# Fitting a nanobody to a recombinase domain protein

A leucine on one of the target's strands lay where several parts of the nanobody met, touched by CDR1, CDR2 and the framework alike. The target was a resolvase/invertase-type recombinase catalytic domain-containing protein from Oxalobacteraceae, possibly just one domain of it. Every structure and outcome described here was computed, and none was measured.

Target sequence: MMRDVAKQAYEATKIGATGWMRPDATKGETLEGFQSVFHSAQAMQDAGLILIQQVHRESASGKKLIDAIQFMRAK

Starting nanobody: QLQLVESGGGLVQAGGSMRLSCAASGSISGYWMGWHRQAPGKQRELVAAIYRGASLYDDSVKGRFTISRDNTKNTVYLQMNSLKVEDTAVYYCARPPASADNLNYWGQGTQVTVSS

The two are predicted to dock like this:
């Protein structure tokens, strides 16, 4: 199973600070596998843990896959 | 269909204060609510956001601006103190719909102009 990217980025980010969720290619994580992380970020936002600031999409493949999610940690 | 309407903007001298209001057409209880601003030639940026007992602020406004909400009136406020010329912008009320391609419902905006 892919690591819990949303949880790890959240826990690494101080309250009130900006963090980023990104796939880590050194751990074999792909852009295709990363797409589900947006749903994890949405659930965290709905619970009031974060506020999603930006969703970045890559331009290299023509598929415009999400490759990064910026958030602020609220609690 | 949620509608957000900002009011309270205008012209103010640097060092002054202003309070913005955002009236929502439906309940805001249990939702994130926020204020963003867009200065001429710049991208829209988050100013402040509130969810229940938690508030977030851009570093440039910490200690000067306060976001608050009145759920019984479906209204969100932004109290802006110690205003600076660089606070000049159109201020937008926002509520996130959690879409990757459309991160917020937006109001129409209210102009705040801070003169020196």

Residues are numbered sequentially along each chain, with no antibody numbering scheme. That leucine, the target's L51, met the binder's W32, L46 and L56, while CDR3 reached helical residues F38 and Q42 and the strand residues from I52 to R57. Each round made one mutation in the template, meaning the best nanobody so far.

## Round 1: A54T

A54, in CDR2, had no steady contact with the target. Changing it to threonine was predicted to be beneficial, and T54 entered the template. The new side chain rested against the target's loop residues A74 and K75, so its extra bulk probably bridged a gap that alanine could not.

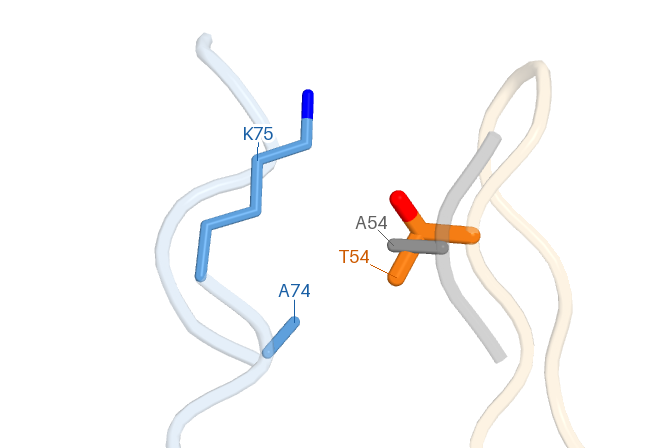
A54T beside target A74 and K75, with the old side chain in gray, the new one in orange and the target's residues in blue. Only one of the repeated predictions is pictured each time, with dashes for its possible hydrogen bonds; a bond that most other predictions lack is treated as absent in the text.

## Round 2: Y51H

The binder's Y51, also in CDR2, hydrogen-bonded to the backbone of target D46 and lay against A47 and G48. With histidine there, the nanobody was more likely to bind, by the model, and the mutation was kept.

H51 retained the hydrogen bond and the G48 contact but let go of A47, and binder A98 stopped packing against target Q42. The contacts alone do not explain the gain, though a smaller ring may make the same bond more comfortably.

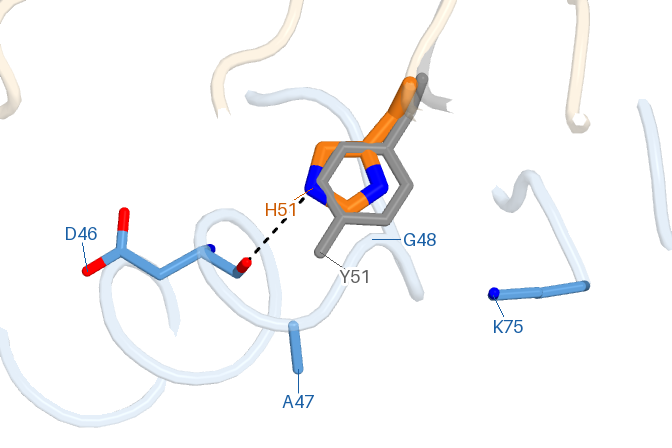
Y51H with target residues D46, A47, G48 and K75.

## Round 3: S55T

Threonine added a methyl group to S55, a CDR2 residue with no lasting partner on the target. The mutation was predicted to be neutral, so serine stayed. T55 found no partner either, which likely left the methyl nothing to contribute.

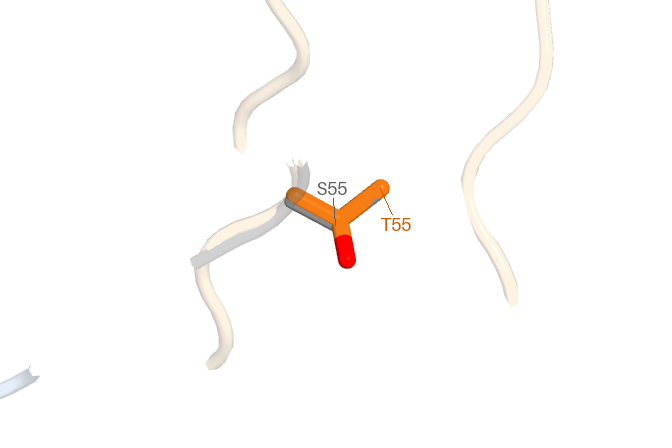
S55T, with no target residue near enough to be drawn.

## Round 4: G30K

In CDR1, G30 only grazed target D46 before being replaced by lysine. Predicted binding was about the same, and the template did not change. Lysine can pair with aspartate, but K30 also just brushed D46 and formed no salt bridge.

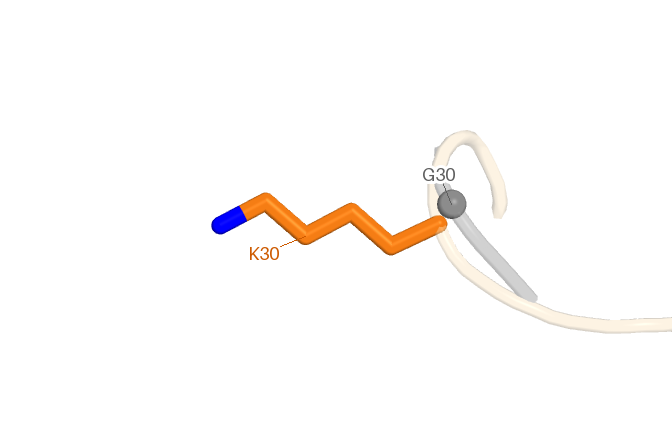
G30K, with no target residue within drawing range.

## Round 5: A100H

A100 in CDR3 sat against the ring of target F38. Histidine in its place left the nanobody about as likely to bind, by the model, and was not adopted.

The contacts nevertheless shifted. H100 had no steady partner, and the binder lost A98's backbone hydrogen bond to Q42, D101's salt bridge to R57 and L103's contact with I52. New hydrogen bonds, from the backbone of binder P97 to Q45 and from binder S99 to D46, may have made up the difference.

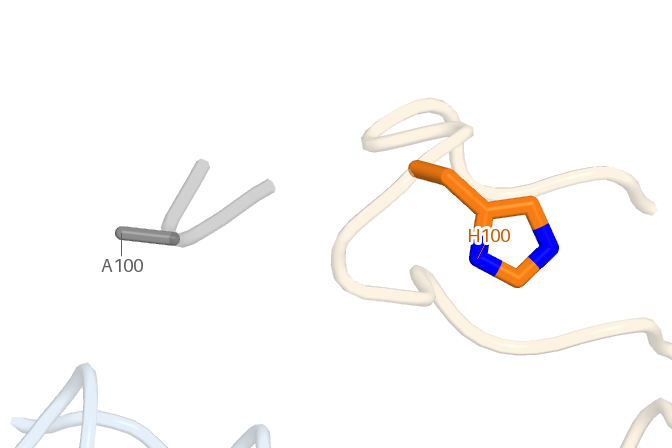
A100H with the old binder laid onto the new pose and no target residue close enough to show.

## Round 6: S99D

S99, in CDR3, skimmed target F38 and Q42. Introducing a negative charge with aspartate was predicted to be neutral, and the template kept serine. D99 made the same faint contacts, suggesting that the target was fairly indifferent to this side chain's charge.

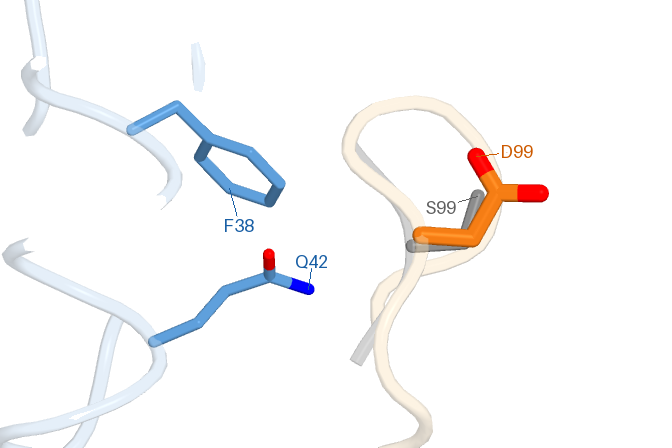
S99D with target F38 and Q42.

## Round 7: P97T

Threonine replaced P97, a CDR3 proline without a steady target contact. This was predicted to stabilize the complex, and T97 joined T54 and H51 in the template. It touched target Q42 only lightly, which hardly accounts for the gain. Removing proline's backbone constraint may have let the loop settle better.

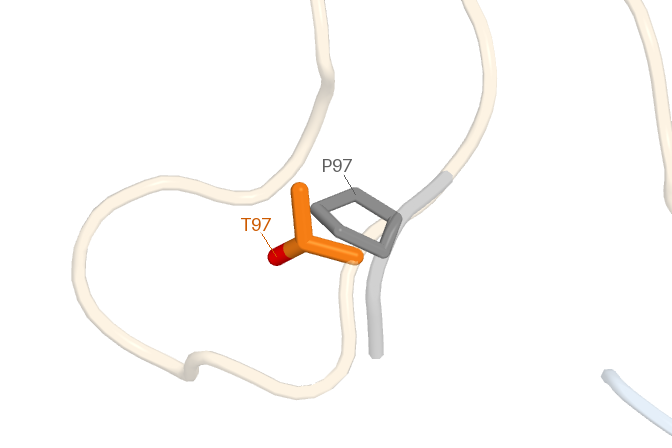
P97T, with no target residue close enough to appear.

## Round 8: P96H

The neighboring CDR3 proline, P96, leaned on the target's helical Q45. Mutating it to histidine was predicted to be deleterious, so proline remained. H96 contacted target L51 instead, while binder A98 regained its packing against Q42. The bulky ring apparently could not hold the place beside Q45, and the new contacts seem to have been a poor trade.

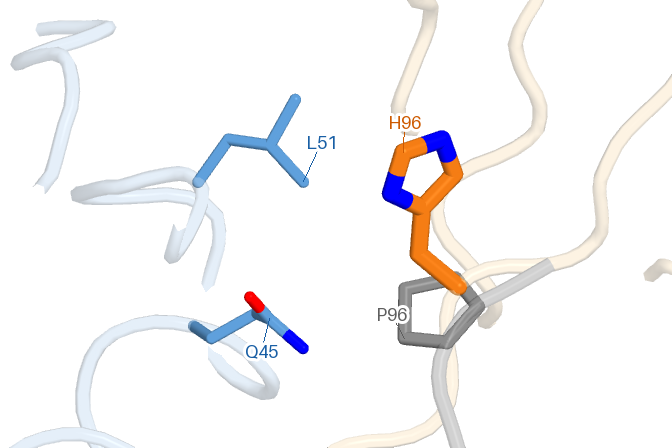
P96H with target Q45 and L51.

## Round 9: N104W

N104 in CDR3, which made no consistent contact, became tryptophan. The model rated binding about equally likely, and the template stood. W104 did reach target L51, but a new hydrophobic contact need not bring a net gain, perhaps because this leucine was already well covered.

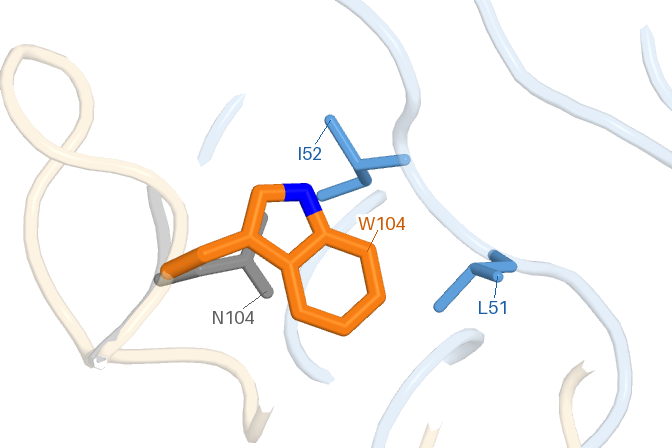
N104W with target L51 and I52.

## Round 10: P96N

Asparagine was next to replace P96 beside target Q45. The change was predicted to be neutral and was not carried forward. Unlike histidine, N96 stayed against Q45, which suggests that this contact mattered more than proline's rigid ring.

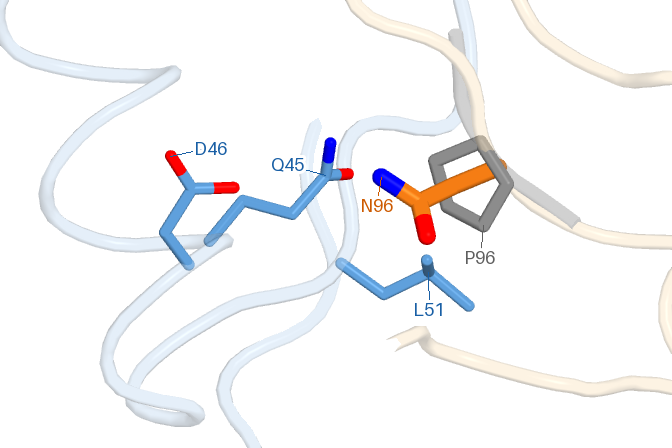
P96N with target Q45, D46 and L51.

## Round 11: L56H

L56 of CDR2 nestled against a hydrophobic patch formed by target L51, M72 and A74. Histidine was predicted neither to stabilize nor to destabilize the complex, and leucine was retained. H56 kept M72 and exchanged the other contacts for G16, while binder W32 also picked up M72. These gains and losses may have roughly canceled.

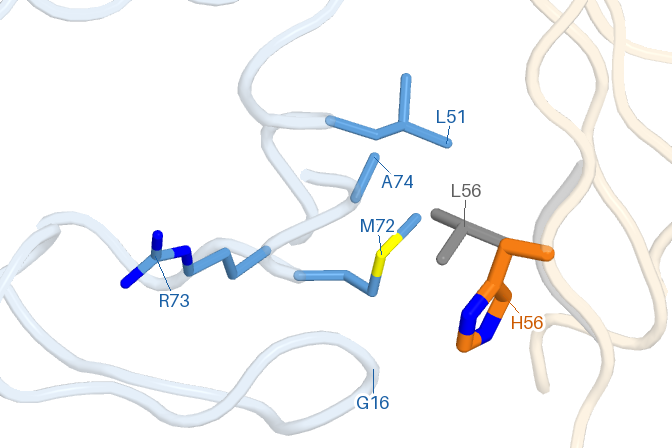
L56H among target G16, L51, M72, R73 and A74.

## Round 12: A100D

Aspartate took the place of A100, the CDR3 contact with target F38. By the model, this variant was less likely to bind, and it was set aside.

D100 made no steady contact, and binder L103 lost its hold on target V55. Histidine had also given up F38 without a penalty, so that loss alone is not the explanation. Aspartate brought no compensating hydrogen bonds, and its charge next to binder D101 may have disturbed the loop.

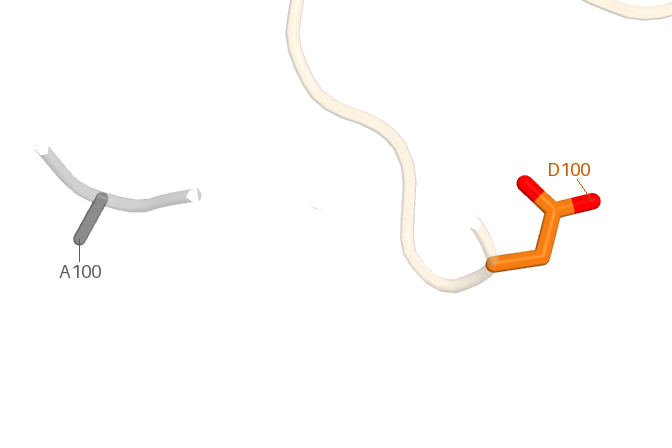
A100D with the old binder overlaid on the new pose and no target residue near enough to draw.

## Round 13: W32L

W32, in CDR1, hydrogen-bonded to the backbone of target Q45 and I50 and pressed against Q45, G48, I50, L51 and A74. Substituting leucine was predicted to destabilize the complex severely, and tryptophan stayed.

The model could not place this variant on the target with confidence, so its contacts are unknown. Leucine lacks both the broad ring and the side-chain hydrogen-bond donor of tryptophan, and being hydrophobic was probably not enough.

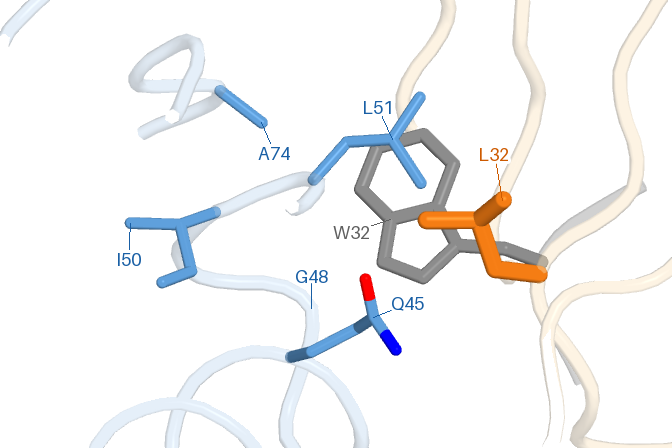
W32L laid onto the earlier design's pose, with target Q45, G48, I50, L51 and A74.

## Round 14: P96T

This round put threonine in place of P96, where CDR3 met target Q45. The predicted effect was neutral, leaving the template as it was. T96 preserved the Q45 contact just as asparagine had, supporting the idea that this position accepts compact side chains.

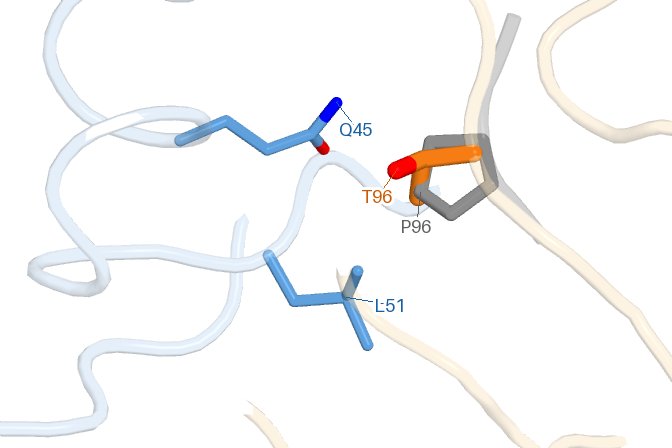
P96T with target Q45 and L51.

## Round 15: S99G

Glycine removed the side chain of S99, which had only glancing contact with target F38 and Q42. The mutation was predicted to be deleterious and was dropped.

Those light contacts persisted, but binder L103 came away from target V55, as it had with A100D. Since aspartate was tolerated here, the likelier cause was glycine's flexibility loosening CDR3, rather than the missing hydroxyl.

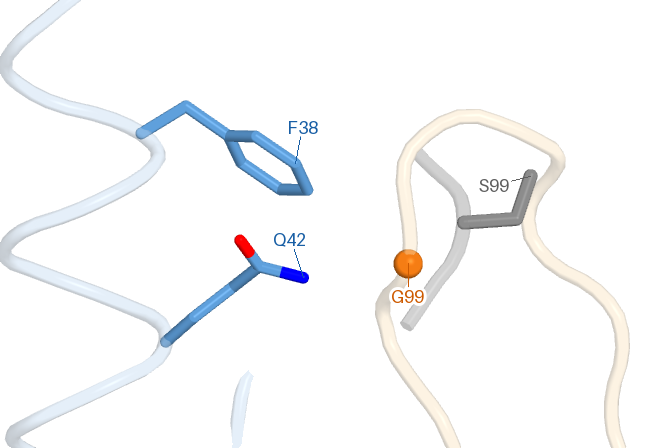
S99G with target F38 and Q42.

## Round 16: D101W

D101 in CDR3 formed a salt bridge with target R57. Swapping it for tryptophan made binding no more or less likely, by the model, and aspartate was kept. W101 lay against target R57 and K64, and binder L103 gained a contact with F38. Aromatic rings pair well with long, positively charged side chains, so this packing plausibly stood in for the salt bridge.

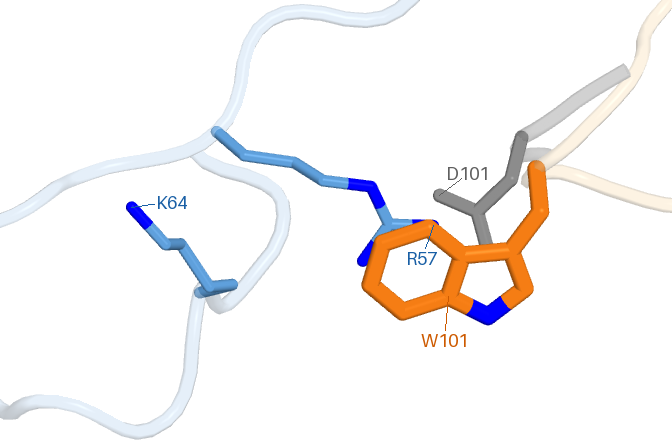
D101W with target R57 and K64.

## Round 17: W32Y

Tyrosine replaced W32, the CDR1 residue bonded to the backbone of target Q45 and I50 and packed across the surface around L51. The result was predicted to be strongly deleterious, and the template was unchanged.

Y32 still touched Q45, G48, I50 and L51, but it lost A74 and hydrogen-bonded to the backbone of G48 instead. The site appears to depend on tryptophan's particular size and donor position, which this smaller aromatic did not reproduce.

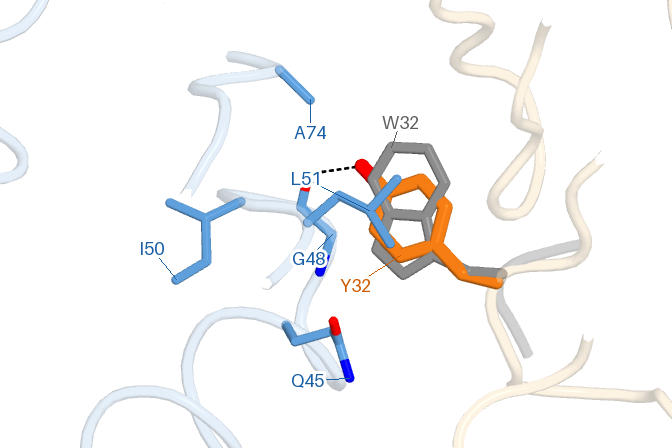
W32Y with target Q45, G48, I50, L51 and A74.

## Round 18: W32V

Valine put a small, branched side chain where W32 had spanned the target from Q45 to L51 and A74. It was predicted to destabilize the complex, though less drastically than leucine or tyrosine, and was not kept.

The nanobody adopted a different pose, in which V32 touched target L51, Q53 and M72 and hydrogen-bonded to Q53 through its own backbone. The milder penalty may reflect that alternative arrangement more than any fit to tryptophan's site.

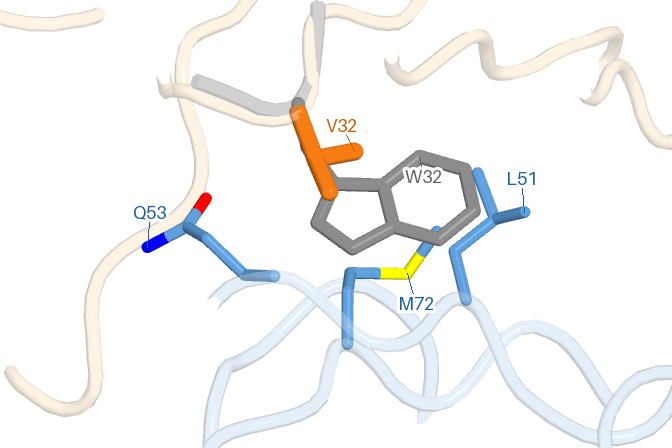
W32V with the old binder laid onto the new pose, beside target L51, Q53 and M72.

## The best design

The best design overall was the template from round 7, carrying Y51H, A54T and P97T. By the model, it was far more likely to bind than the start, and its interface was predicted with confidence.

Final nanobody: QLQLVESGGGLVQAGGSMRLSCAASGSISGYWMGWHRQAPGKQRELVAAIHRGTSLYDDSVKGRFTISRDNTKNTVYLQMNSLKVEDTAVYYCARPTASADNLNYWGQGTQVTVSS

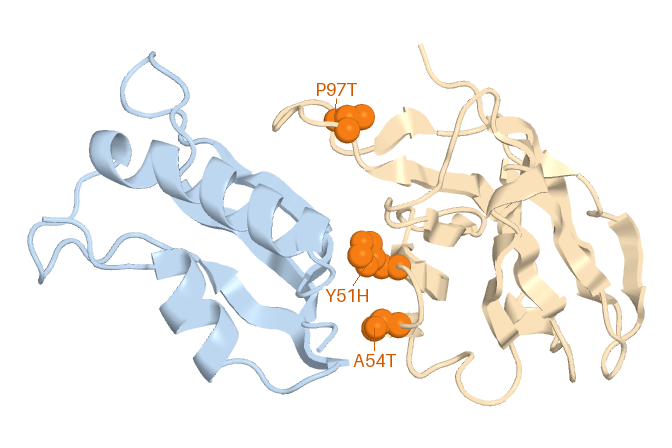
The whole final complex, with the target in pale blue, the binder in pale orange and the side chains that differ from the start as orange spheres.

## What this target wants from a binder

Above all, the predictions favor tryptophan at binder position 32, bonded to the backbone of target Q45 and I50 and covering L51 alongside binder L46 and L56. In CDR2 they prefer histidine over tyrosine at 51, facing the backbone of target D46, and threonine over alanine at 54, reaching target A74. Position 56 accepts leucine or histidine.

In CDR3, they favor a compact residue at 96 against target Q45, threonine over proline at 97, and an arrangement that keeps L103 on target V55. Position 99 tolerates serine or aspartate, 100 takes alanine or histidine, and 101 can meet target R57 with either a negative charge or a tryptophan ring. The larger side chains tried at 30, 55 and 104 offered no predicted benefit.

The changes to avoid, by the model, are histidine at 96, glycine at 99, aspartate at 100 and, most of all, a smaller residue in place of W32.